Sequence changes in a minibinder against a Streptomyces TIGR04222 protein

The target was a TIGR04222 domain-containing membrane protein from Streptomyces.

Target sequence: MGGTTRVPAEPHALALLRGGPRAAVVAAVLDLHLRGTVRAGRPGTMRTSGRTSGAPLPALTKAVHASLYRPAGLRQLLERRPVREALGTLRGDLAGAGLLRSFPPGRTRAGRRALRDLRARHPLPAAPDGLSAGDRVLLVALHGDRALTLLAPRFAREAGLTGRGGTTERELRGSWDRGGGGGGFTCGTV

Starting minibinder: SEIEEAKKELEYWDEKLFQLFLRVQASESGKMSPEQEKEYDYLDEKDHKAENKLEKLQAEERRRNQ

Modelled complex:
Amino acid sequence: MGGTTRVPAEPHALALLRGGPRAAVVAAVLDLHLRGTVRAGRPGTMRTSGRTSGAPLPALTKAVHASLYRPAGLRQLLERRPVREALGTLRGDLAGAGLLRSFPPGRTRAGRRALRDLRARHPLPAAPDGLSAGDRVLLVALHGDRALTLLAPRFAREAGLTGRGGTTERELRGSWDRGGGGGGFTCGTV
Amino acid sequence: SEIEEAKKELEYWDEKLFQLFLRVQASESGKMSPEQEKEYDYLDEKDHKAENKLEKLQAEERRRNQ
């Protein structure tokens, strides 16, 4: 119990730790897409394909699916209240696990170590053959756009999920500076 | 005002999409039928146009205020 840092097993939590709210939502959307319940809509948007199957979804993933009752691009999706609230809760969980801190905002030493170790144990393969859906989501969570382009290139392109700049740590820091879950922060990028 | 009217129009189409979502959620299969896919496309088109109208009006208001 004491002195134990819990490293999350859930890909979307690892994505939040690595790249902030946008990264977490991309991982959640990919998870839903591989389950067959989200697909690309109009260029640069996502839409529901139907109900998720019986297994319970993590809270962020559930919020993302419910928010897609109407189509959204990634920026719009990040602004929808259920998604913002679930991200705030998830950020709080990572802080409670000792992986993020509130002041100054950012990853803790334990959070940086956990990510380094996980990325080393889960390198991007040369090809996607034989990877499970869960492995694909994990790799995207740990490696970001490069993994997304390798593992789901058509979906990433059609849904507008790539093209983010190299400011991941700034986005994470900015998100926590404004307080969790609340008003004015926008996680949208073009 | 035009902005408030546009917000109400967008909410109307959002509600229609939400009701379709709920019907699919409650269905035995959980999948949209071909008729529901057509309904979705129609509602999506209306919602998209309403959203664009609202965005245009809001951008015009920002310009007038500065």

The structures and binding changes described here were predicted by a computational model, and none was measured.

The first step, G30Q in the loop between the binder's two helices, was predicted to impair binding severely. The glycine had made a backbone-to-backbone hydrogen bond with target R51, and with glutamine there the binder could not be placed reliably. Any ordinary residue could in principle make that bond, so the contacts did not explain the loss. The starting design remained the current lead.

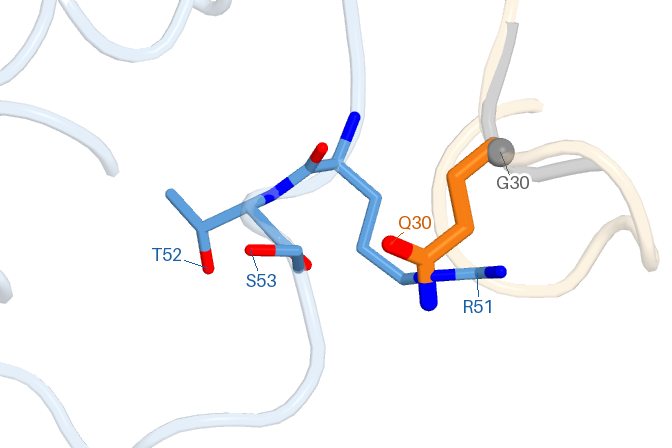
G30Q laid onto the earlier pose, with the old side chain in gray, the new one in orange and target R51, T52 and S53 in blue. These views use one predicted model apiece and draw its polar contacts as dashes; the text counts only contacts that most of the models share.

With D14E, in the binder's first helix, predicted affinity rose. Both acids lay against target R70 and formed a salt bridge with it. The extra methylene may have let the side chain meet this loop arginine more comfortably, although the kinds of contact were unchanged. D14E was carried forward.

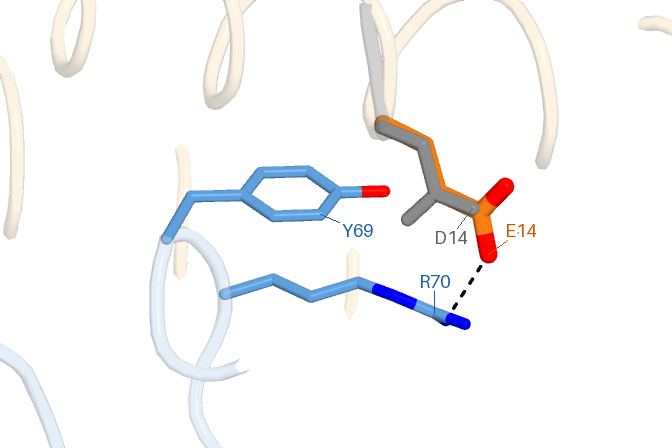
D14E beside target Y69 and R70.

Further along that helix, F21Y was disfavored by the calculation. The phenylalanine had rested on target H65 and Y69 in the starting design; the tyrosine touched T48, H65, A66 and Y69 and hydrogen-bonded to H65. Perhaps the new bond did not repay the cost of taking a hydroxyl out of water. Phenylalanine stayed.

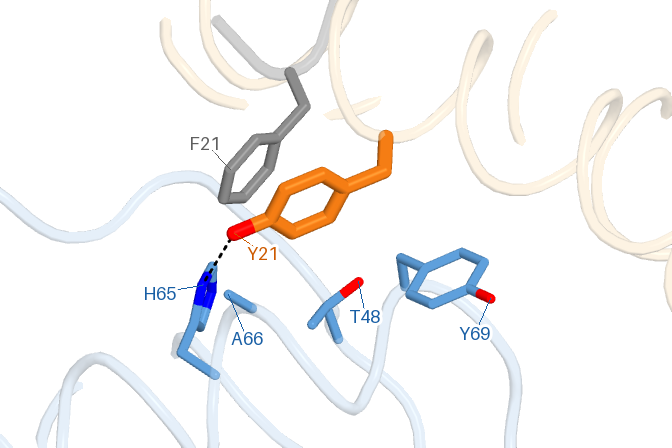
F21Y among target T48, H65, A66 and Y69.

Y40Q, in the binder's second helix, was predicted to improve binding. The tyrosine had leaned on target R47 and P71. Glutamine kept the packing against R47 and made hydrogen bonds to target R39, R47 and the backbone of T48. An amide, which both donates and accepts hydrogen bonds, probably suited these polar strand residues better than a ring did. Elsewhere, binder E37 lost its salt bridge to target R47, while binder L17, F21 and V24 gained contact with target P71, T48 and G50 respectively, as though the smaller residue let the first helix settle closer. This design became the current lead.

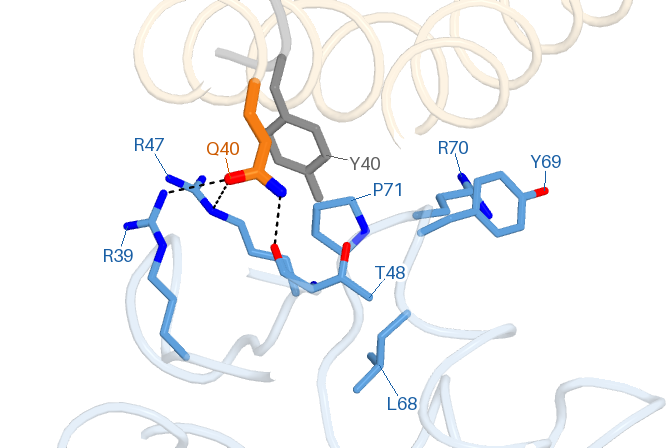
Y40Q with target R39, R47, T48 and the stretch from L68 to P71.

F21Y was then tried on this new background, and predicted affinity was essentially unchanged. Both rings touched target T48, H65, A66 and Y69, and the hydroxyl again bonded to H65. The same change could thus fare differently with different neighbors, but in neither setting did the added hydrogen bond bring a gain. It was not kept.

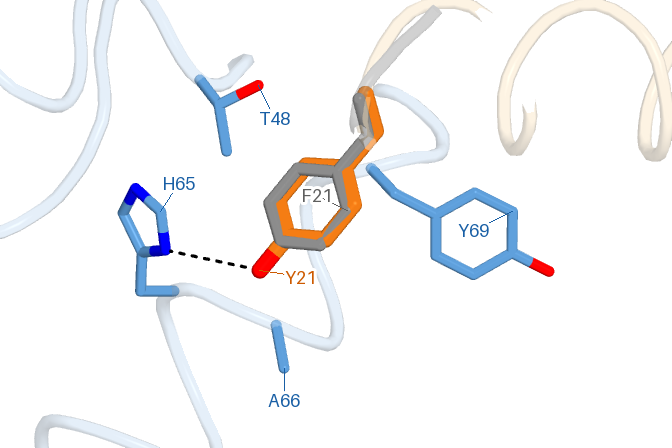
F21Y in the design carrying Q40, with target T48, H65, A66 and Y69.

The F21K variant was predicted to bind worse than the current lead. The binder adopted a different pose, in which the lysine had left the patch formed by target T48, H65, A66 and Y69 and only grazed target G19, P21 and G165. A flexible, charged chain was presumably a poor substitute for a ring on that surface, and the change was dropped.

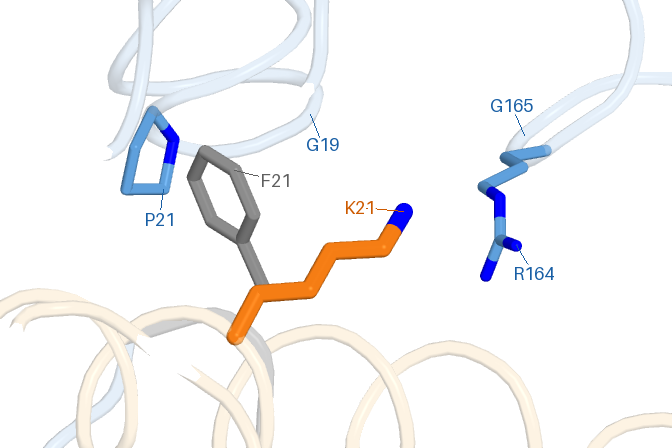
F21K with the old binder laid onto the new pose, near target G19, P21, R164 and G165.

With F21I, predicted affinity fell sharply. Isoleucine still reached target T48 and Y69 but no longer H65 or A66, and binder V24 and M32 lost their packing against target G50 and S49. Hydrophobicity alone seemed insufficient: a short, branched side chain could not span what the flat ring had covered. The current lead kept F21.

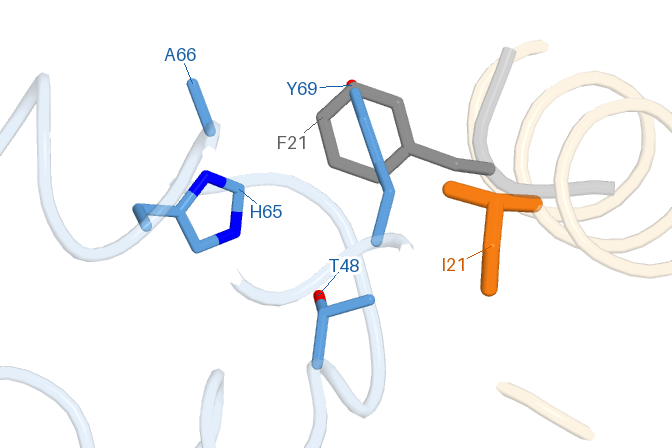
F21I facing target T48, H65, A66 and Y69.

In the second helix, Q40E had a strongly negative predicted effect. Glutamate formed salt bridges with target R39 and R47 and still lay against R47, but the hydrogen bond to the T48 backbone was gone. Binder D44 also lost its salt bridge to target R47, and binder M32 traded packing against target S49 for a backbone hydrogen bond. A carboxylate cannot donate a hydrogen bond and is costly to desolvate, which may have outweighed the attraction to the arginines. Glutamine was retained.

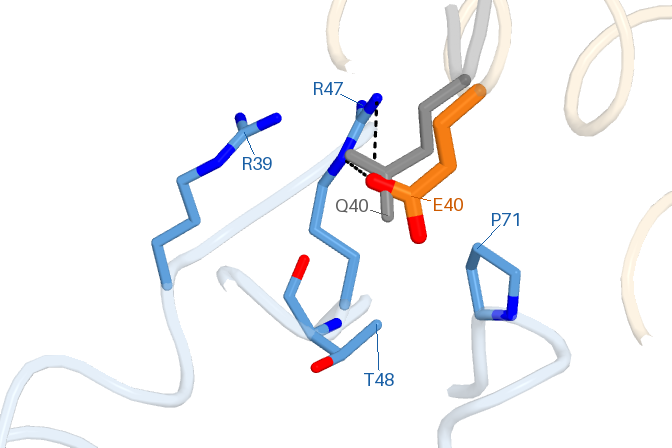
Q40E with target R39, R47, T48 and P71.

The next step, F21Q, was heavily disfavored by the calculation. Where the phenylalanine had covered target T48, H65, A66 and Y69, the glutamine variant gave no trustworthy arrangement to inspect. The result fitted a need for an aromatic ring at this position, and the current lead stood.

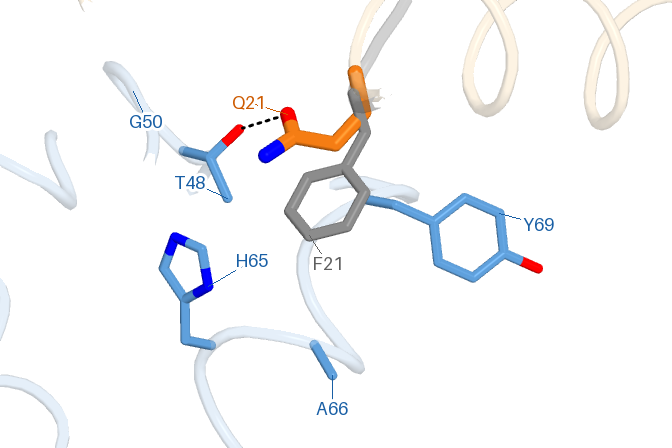
F21Q with target T48, G50, H65, A66 and Y69.

The design carrying Q40W was predicted to bind far worse. Its placement on the target was too uncertain for new contacts to be read. The indole was plausibly too bulky for the space beside target R47, and it could not have reproduced the glutamine's set of hydrogen bonds. The change was discarded.

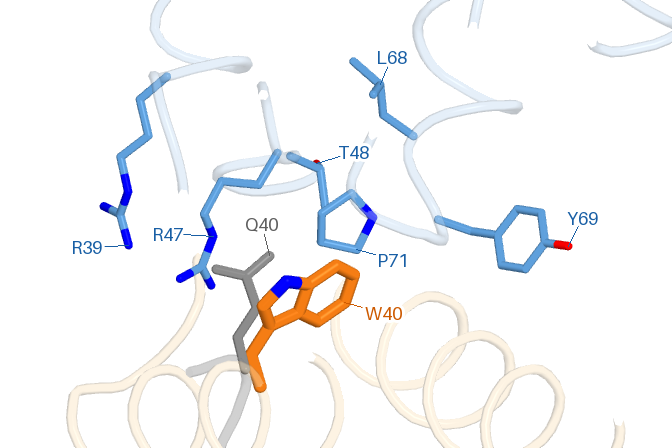
Q40W with target R39, R47, T48, L68, Y69 and P71.

D47T, further down the binder's second helix, left predicted affinity about where it was. The aspartate's salt bridge with target R70 gave way to simple packing between threonine and the same arginine. This suggested that the charge pair contributed little on balance. With nothing gained, the aspartate stayed.

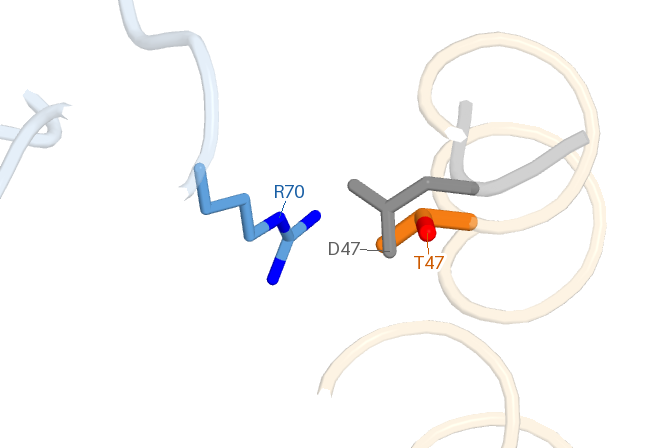
D47T beside target R70.

One helical turn earlier, D44E was predicted to impair binding. The aspartate had formed salt bridges with both R42 and R47 of the target while touching R42 and P71. Glutamate kept the packing and the bridge to R47, but exchanged the bridge to R42 for a hydrogen bond with that residue's backbone. The longer chain probably carried the carboxylate past its best position between the arginines. D44 was retained.

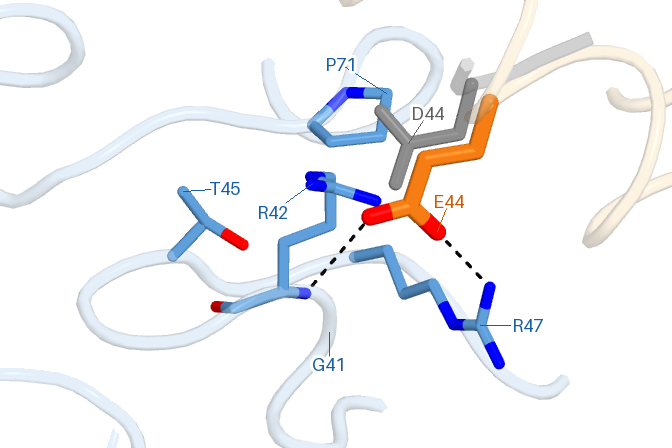
D44E among target G41, R42, T45, R47 and P71.

Back in the binder's loop, G30K was favored by the calculation. Lysine preserved the backbone hydrogen bond with target R51, and new hydrogen bonds appeared from the binder's S29 backbone to target R51, between the backbones of binder M32 and target S49, and from binder Q40 to target T48. In exchange, binder Q25 lost its backbone bond to R51, and binder D44 lost its packing against R42 and its salt bridge to R47. The benefit seemed to come from a reseated loop, since the lysine side chain had no partner of its own on the target. Why lysine allowed this and glutamine had not was unclear. G30K joined the current lead.

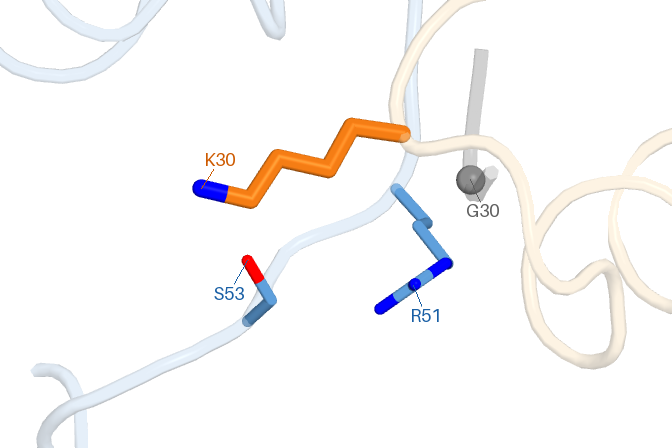
G30K near target R51 and S53.

K30H followed, and predicted affinity fell steeply. Histidine kept the backbone bond with target R51 and even added packing against that residue, so the contacts offered no explanation. The loop's conformation may simply have been very sensitive to the residue at this position. Lysine remained.

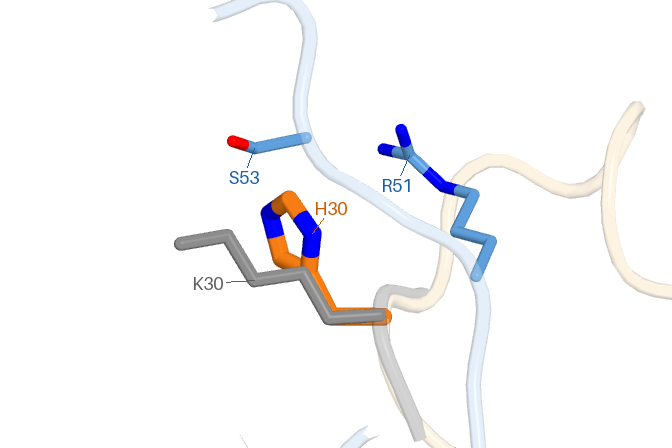
K30H near target R51 and S53.

For V24D, near the end of the first helix, the predicted effect was large and negative. Valine had sat against target G50 and R51, whereas aspartate made only glancing contact with them, despite the arginine's opposite charge. Binder D44 regained its packing against target R42, but that did not compensate. The spot appeared to call for a nonpolar surface against the target's loop, and valine was kept.

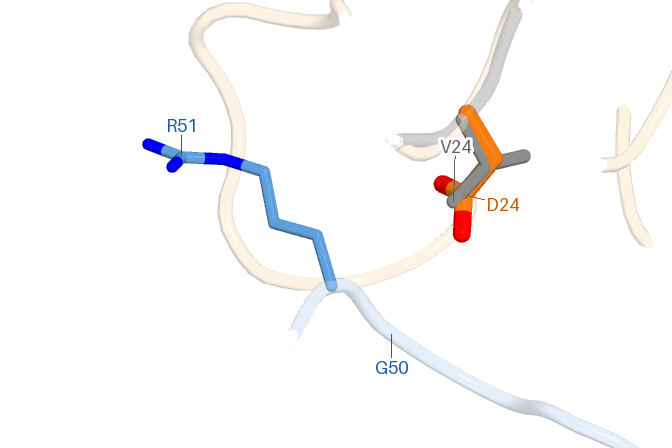
V24D with the old binder laid onto the new pose, beside target G50 and R51.

The E14P variant was predicted to bind better than the current lead. Proline gave up the salt bridge with target R70 but still rested against it. Meanwhile binder L17 gained contact with target Y69, binder D44 packed against target R42, and binder H48 formed a hydrogen bond to R42. Proline usually disturbs a helix, and here a local adjustment may have seated the rest of the binder more snugly. Taken with D14E, this suggested that fit against R70 mattered more at position 14 than charge. The change was kept.

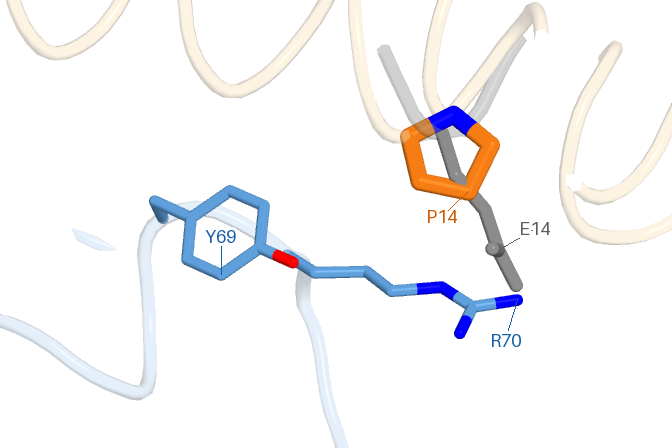
E14P with the old binder laid onto the new pose, beside target Y69 and R70.

That step produced the best design of the run, D14P+G30K+Y40Q relative to the start. It was predicted to bind far better than the starting design, and its interface was modelled with confidence.

Final sequence: SEIEEAKKELEYWPEKLFQLFLRVQASESKKMSPEQEKEQDYLDEKDHKAENKLEKLQAEERRRNQ

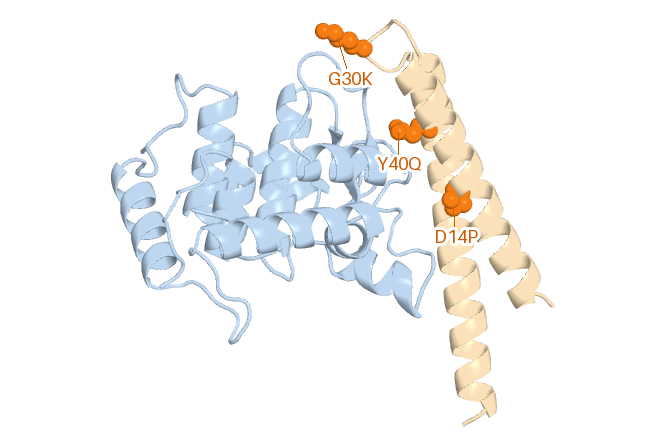
The whole final complex, with the target in pale blue, the binder in pale orange and the side chains of D14P+G30K+Y40Q as orange spheres.

On the binder's first helix, the predictions favored a largely nonpolar face. F21 spanned target T48, H65, A66 and Y69, flanked by binder L17 and F18 around Y69 and by binder V24 against target G50 and R51. Position 21 called for an aromatic ring: tyrosine was at best neutral, and isoleucine, glutamine and lysine were all disfavored. Valine was much preferred to aspartate at position 24, and proline did better than either acid at position 14. The binder's loop held target S49 and R51 mainly through its backbone, with lysine the best residue tried at position 30 and glutamine and histidine the ones to avoid.

On the second helix, the predictions favored polar side chains of a particular reach: glutamine at position 40 to hydrogen-bond with target R47 and T48, and aspartate over glutamate at position 44 to pair with target R42. Position 47 tolerated threonine in place of its acid. Large rings at position 40 were disfavored, as were new acids at 24 and 40. Although this site was rich in arginine, the calculation rewarded close packing and well-placed hydrogen bonds more than added negative charge.